Researcher: The target is a bacterial YCII-related domain-containing protein: MSYRAVEDFMPLALQHGPAHVARLHEFRDRGLLLMVGTFDEPMNGDAMGVFTTREAAEEFIAGDPFVLGGVVASHSVRPWNEVLHPG

The starting nanobody, numbered sequentially along its chain, is: EVQLVESGGGLVQPGGSLTLSCAASGSIFSANVIAWYRQAPGKKRELVAGIISETSYTYMDSVKGRFTISRDNAKNSVYLQMNSLRAEDTAVYYCAAVKLRLFAFKYYWGQGTLVTVSS

Predicted complex (target, then binder):
């Protein structure tokens, strides 16, 4: 799963942030979300999440306060394969 | 270790004023976005005001013109001046520092201070 934030996203993100974080923890606790991170170059609010299934990623997006609240300008889901697991 | 401590809550009449304070350990405020949130019983926590940068502030619509957020870097403290208080402002108020680099914001929360507005 990949997100791209809108320009000037910070006021909206602060508004929806607590509910968004709660949803991240819910999906992690259900074993559906494996990891989430952001990018530094550019540091612009783009993010990526790794889910166990496409269905889990799509469920997350459908109820994500950042999507429903307009923080996310666009999103996509792509299957991927782990090649090397960190030791 | 990050610690945020709120103070200044209490019982106040409608139309009254309170100043909430938030003191932090370390340099948490200089490295993060600072915000006040509030939570009334049975409701979700909502943003009240935030300092996004030295020149960028945000307020929820219902508090614009009544509440002012400010920062004192010398005292490592953040304040929320609340004027013209109303019964609907009754809530536990939380100070938060928010790390900006994550879509999943990392929140550092205080314990909260209760504000009760009642005649």
């Amino acid at each position: 799963m990949s997100y791209r934030a809108v320009e000037d996203f910070m006021p909206l993100a602060l508004q929806h942030g607590p509910a968004h974080v709660a949803r991240l923890h819910e999906f992690r606790d259900r074993g559906l979300l494996l990891m989430v991170g952001t990018f530094d170059e550019p540091m612009n609010g783009d993010a990526m999440g790794v889910f166990t299934t496409r269905e889990a990623a799509e469920e997350f997006i459908a109820g994500d306060p950042f999507v429903l609240g307009g923080v996310v300008a666009s999103h996509s889901v792509r299957p991927w394969n782990e090649v090397l697991h960190p030791g | 270790e990050v610690q945020l401590v709120e103070s200044g809550g209490g019982l106040v009449q409608p139309g009254g004023s309170l100043t909430l304070s938030c003191a932090a350990s370390g340099s948490i405020f200089s490295a993060n976005v600072i915000a006040w949130y509030r939570q009334a019983p049975g409701k979700k926590r909502e943003l009240v005001a935030g300092i996004i940068s030295e020149t960028s502030y945000t307020y929820m619509d219902s508090v614009k013109g009544r509440f002012t957020i400010s920062r004192d870097n010398a005292k490592n403290s953040v304040y929320l001046q609340m004027n013209s208080l109303r019964a609907e402002d009754t809530a536990v108020y939380y100070c938060a520092a928010v790390k900006l680099r994550l879509f999943a914001f990392k929140y550092y929360w205080g314990q909260g201070t209760l504000v009760t507005v009642s005649s």

Modeller: All structures and binding effects here are computed rather than measured.

Researcher: Do L102→G and F103→L, in the binder's CDR3, reduce its hold on the target?

Modeller: No, the predicted hold becomes firmer, and this mutant becomes the template for further replacements. F103 lies against target Y3, A47, F66 and V72; leucine keeps F66 and reaches A5, F9 and G45 instead. Position 102 only grazes the target either way. Glycine's flexibility may help the leucine settle into this largely hydrophobic patch, but their effects aren't separated.

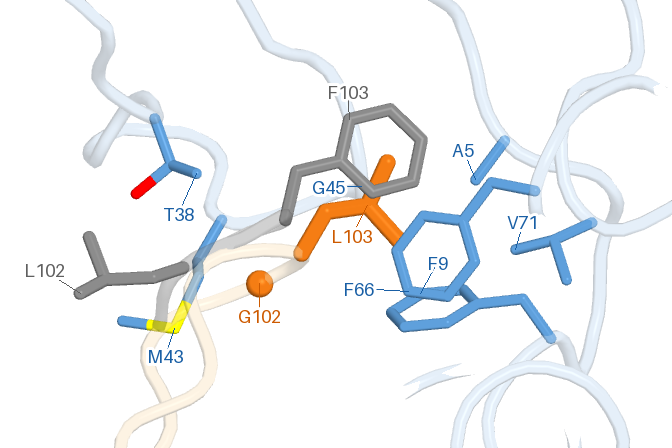
F103→L and L102→G, with old side chains gray, new ones orange, and target residues including A5, F9 and F66 blue. The close-ups each come from a single predicted structure, whose polar contacts are dashed; the text goes by what most predictions agree on, which may be fewer bonds.

Researcher: How do R101→V and G102→K affect the favourability of binding?

Modeller: It is predicted to go down, so the template stays. R101 forms a salt bridge with target D40, a backbone hydrogen bond to T38 and a contact with M43. Valine loses these, and the lysine merely skims target V36 to T38. Binder L103 and F105 also lose some packing.

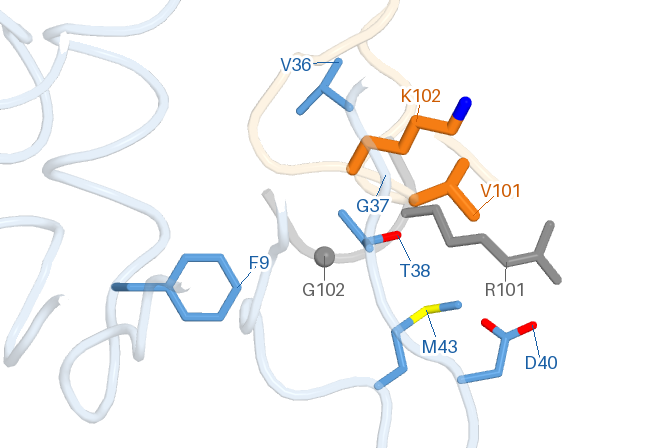
R101→V and G102→K beside target T38, D40 and M43.

Researcher: What follows from R101→K, G102→S, L103→M and Y107→R?

Modeller: Decline, as predicted, so none is kept. The mutant cannot be placed reliably on the target, which leaves no new contacts to explain the result.

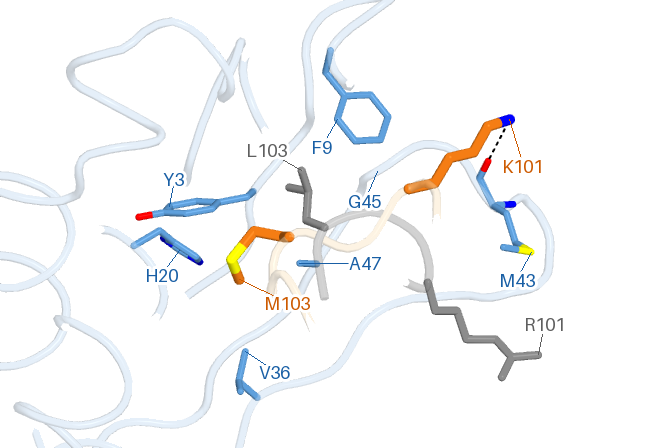
L103→M and R101→K near target Y3, F9 and M43.

Researcher: Should the pair G102→L and A104→T be avoided?

Modeller: Yes, computed binding drops. Leucine gains a backbone hydrogen bond to target T38, while threonine loses alanine's faint contact there. Binder L103 also leaves target A5, and binder F105 leaves target M10. The larger side chains may shift the loop unfavourably.

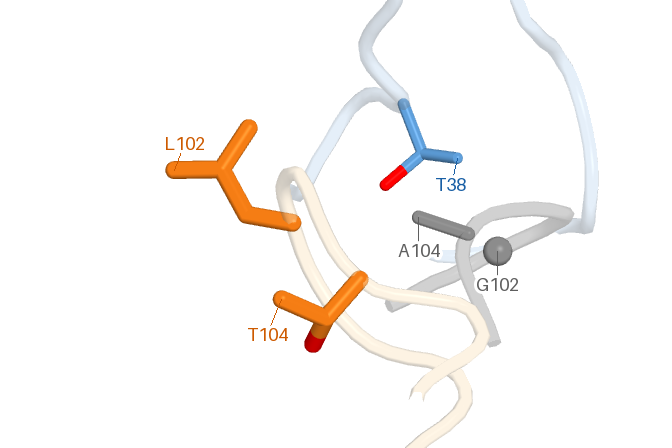
G102→L and A104→T near target T38, with the old binder laid onto the new pose.

Researcher: Does combining R101→I, G102→N, L103→M and F105→M raise, lower or preserve binding?

Modeller: It roughly preserves predicted binding, and the template stays. Isoleucine loses the salt bridge to target D40, but asparagine hydrogen-bonds to the target backbone at F39, P42, N44 and G45, which may compensate. Both methionines maintain hydrophobic packing: binder M103 adds target Y3, while binder M105 trades target M10 for G17 and F66.

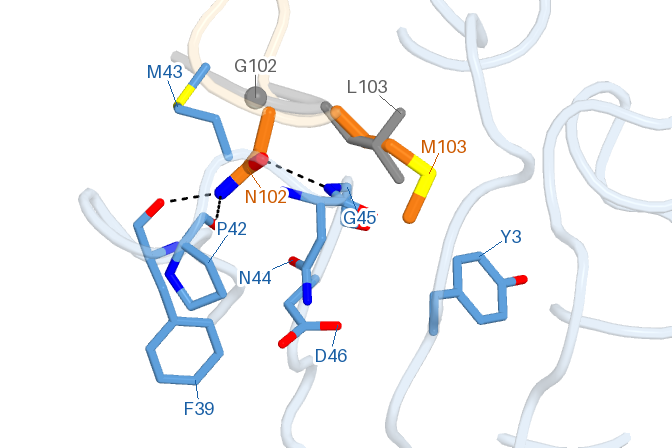
L103→M and G102→N among target Y3, F39, P42, N44 and G45.

Researcher: Quick check on S56→K, T58→V, L103→I and A104→L: gain, loss or wash?

Modeller: A predicted wash, so the template is unchanged. In CDR2, lysine gains a salt bridge with target D8, and valine rests against P11. In CDR3, isoleucine exchanges target A5 for Y3 and A47, while position 104 remains peripheral. The added contacts bring no evident net benefit.

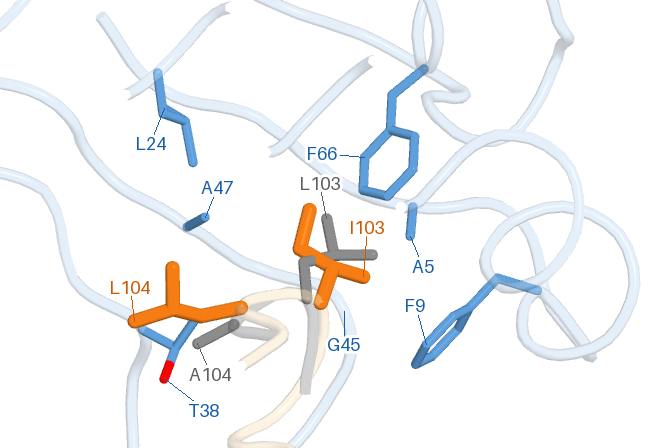
L103→I and A104→L near target A5, L24, A47 and F66.

Researcher: Do V33→D and A104→S loosen the binder's hold?

Modeller: Yes, the modelled hold is reduced, and both are dropped. V33, in CDR1, sits against target L14, whereas aspartate only brushes M10. Serine loses alanine's light touch on target T38. A charge beside hydrophobic target residues is a plausible cause, though it isn't tested alone.

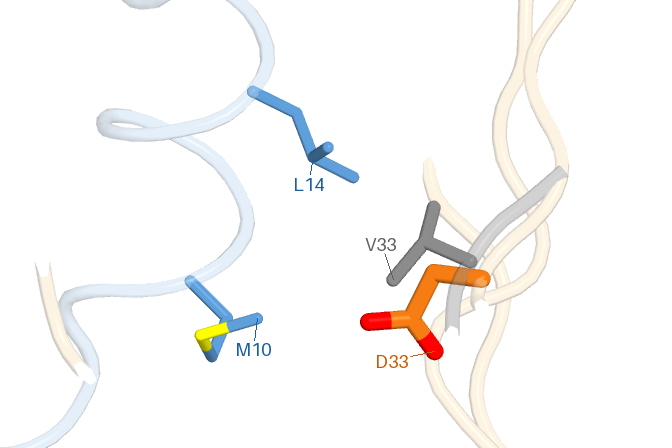
V33→D beside target M10 and L14.

Researcher: How does L100→I affect the favourability of binding?

Modeller: It goes up in the prediction, and I100 joins the template. Both isomers contact target M10, and binder F105 actually loses its own contact with that residue, so the contacts don't explain the gain. Branching nearer the backbone might suit the shape of CDR3.

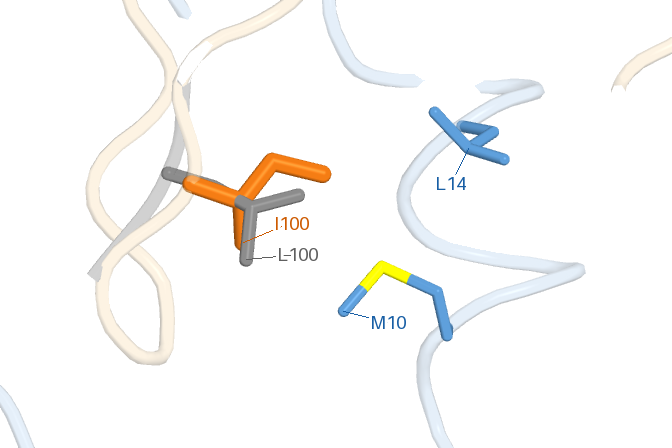
L100→I beside target M10 and L14.

Researcher: Briefly describe the consequence of I52→D with R101→A.

Modeller: A steep predicted decline, with no dependable bound arrangement, so neither is kept. In the template, I52 covers target M10, P11 and L14, and binder R101 pairs with target D40. Putting a charge on that hydrophobic surface while removing the salt bridge probably harms both regions.

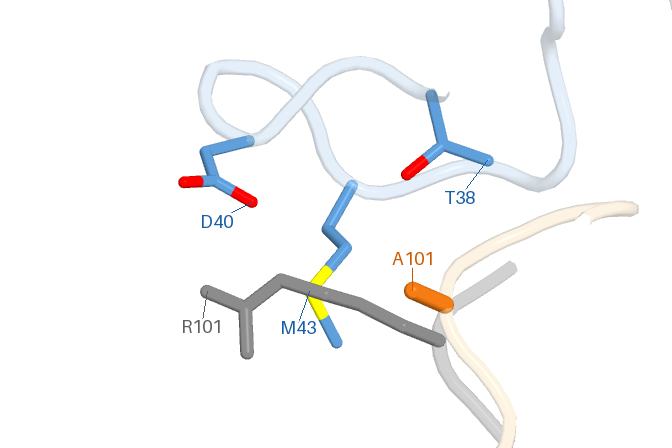
R101→A beside target T38, D40 and M43.

Researcher: Should V33→T with L103→I be avoided?

Modeller: Yes, expected binding drops. Threonine still meets target L14 but brings a hydroxyl to a nonpolar contact. Isoleucine keeps target Y3, G45, A47 and F66 while losing A5 and F9. Either could be responsible, and L103→I also appears in an earlier neutral combination.

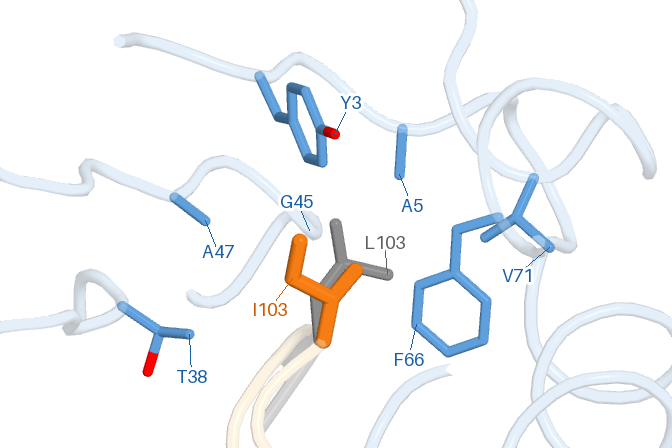
L103→I among target Y3, A5, A47 and F66.

Researcher: Do I52→Y, I100→F, R101→E and A104→Y together raise, lower or preserve binding?

Modeller: They lower computed binding, and the template stands. The rings at 52 and 100 contact the same target residues as before, and binder Y104 reaches target L24. Glutamate keeps the backbone hydrogen bond to target T38 but loses D40 and M43. Repulsion from that aspartate may contribute.

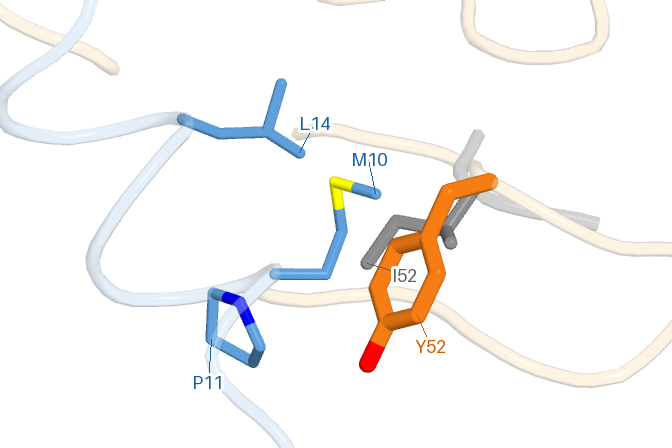
I52→Y against target M10, P11 and L14.

Researcher: And L103→D: gain, loss or wash?

Modeller: A predicted loss, so leucine stays. It nestles among target Y3, A5, F9, G45, A47 and F66, whereas aspartate makes no lasting contact, probably because burying a carboxylate there is costly. The disturbance spreads: binder R101 loses its hydrogen bond to target T38, and binder F105 comes off target L14.

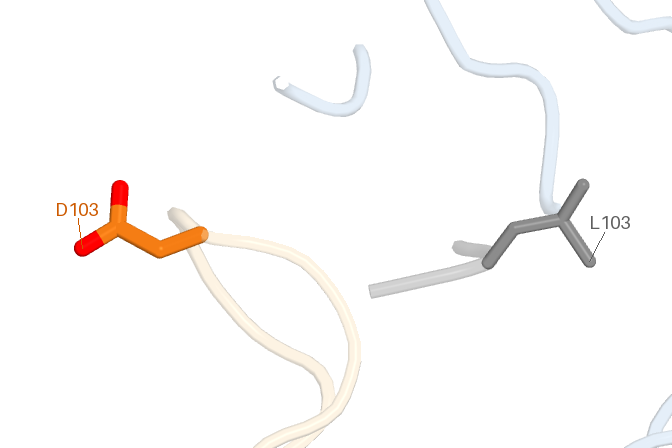
L103→D, with the old binder laid onto the new pose and no target residue near enough to draw.

Researcher: Do I52→E, R101→N, L103→H and Y107→I reduce the binder's hold?

Modeller: Yes, the predicted hold is greatly reduced, and all are discarded. No trustworthy placement emerges. I infer that making the hydrophobic contacts at 52 and 103 polar, while removing the partner of target D40, sacrifices too much at once.

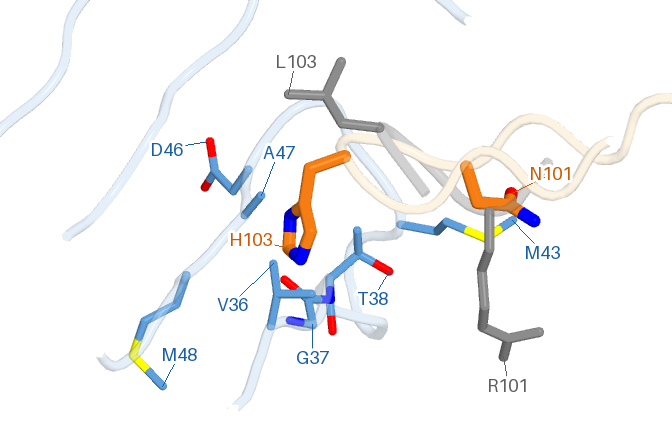
L103→H and R101→N near target T38, M43 and A47, with the mutant laid onto the earlier design's pose.

Researcher: What happens to the favourability of binding with N32→Y, V33→I, S56→Y and Y107→A?

Modeller: It is computed to go up, making this the template. Where S56 has no stable contact, tyrosine hydrogen-bonds to target D8 and leans on P11. Binder I33 stays on target L14, and position 32 remains unengaged. Alanine gives up Y107's contacts with target G17, P18 and V21, but binder F105 covers these in the new template. Binder V98 and I100 also gain packing on target L14. No single replacement can take the credit.

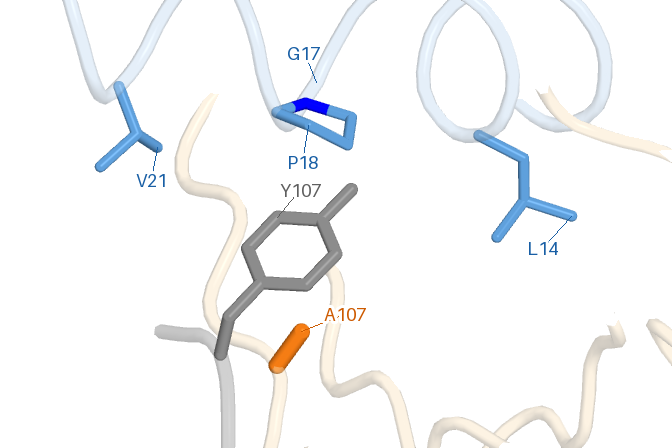
Y107→A beside target L14, G17, P18 and V21.

Researcher: Sum up the consequence of I100→V with F105→N.

Modeller: A large predicted decline, so neither is retained. Valine keeps target M10 but loses A13 and L14. F105 spans target L14, G17, P18 and V21, whereas asparagine scarcely reaches V21. Both strip hydrophobic cover from the target's helical surface, which likely accounts for the drop.

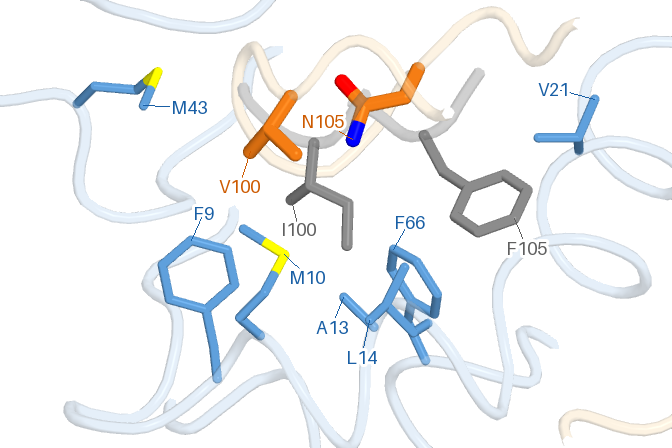
F105→N and I100→V near target M10, A13, L14 and V21.

Researcher: Should I34→M with T58→V be avoided?

Modeller: No, the pair boosts predicted binding and is kept. Threonine only skirts target P11 and L14; valine, with a methyl in place of the hydroxyl, settles onto P11, and binder M60 gains target Q15. Position 34 has no persistent contact either way. The same contact gains appear in the neutral mutant containing T58→V, so they may not be the whole explanation.

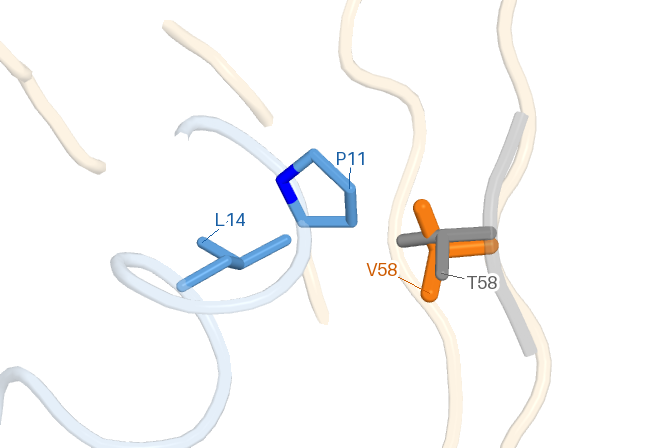
T58→V beside target P11 and L14.

Researcher: Which design is best overall?

Modeller: This last template, predicted to bind far better than the start, with moderate confidence in its interface. It carries N32→Y, V33→I, I34→M, S56→Y, T58→V, L100→I, L102→G, F103→L and Y107→A: EVQLVESGGGLVQPGGSLTLSCAASGSIFSAYIMAWYRQAPGKKRELVAGIISETYYVYMDSVKGRFTISRDNAKNSVYLQMNSLRAEDTAVYYCAAVKIRGLAFKAYWGQGTLVTVSS

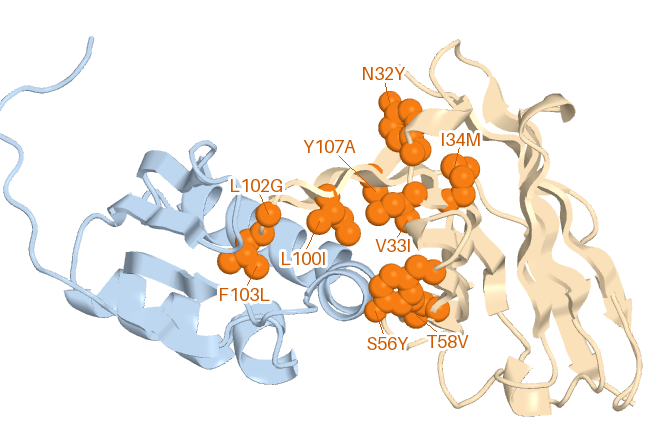
The final complex, with the target pale blue, the binder pale orange and side chains that differ from the start as orange spheres.

Researcher: What does this target want from a binder?

Modeller: The predictions favour hydrophobic cover over the target's helical residues M10, P11, L14, P18 and V21. Binder I33, I52, V58, I100 and F105 supply it, helped by framework L47, W109 and Y37, which also hydrogen-bonds to the backbone of target L14. At 100, they prefer isoleucine to leucine. The patch around target F66 calls for a nonpolar side chain at 103, with leucine after G102 the favoured pairing.

The favoured polar contacts have specific partners: binder Y56 with target D8, and binder R101 with target D40. Every mutant lacking that arginine fares worse, except the one where binder N102 adds hydrogen bonds to the target backbone. Position 107 can be small, at least with F105 covering the helix.

Most directly, the predictions argue against aspartate at 103. From combined replacements, they also discourage polar residues at 33, acidic ones at 52 or 101, and shortening 100 while making 105 small and polar.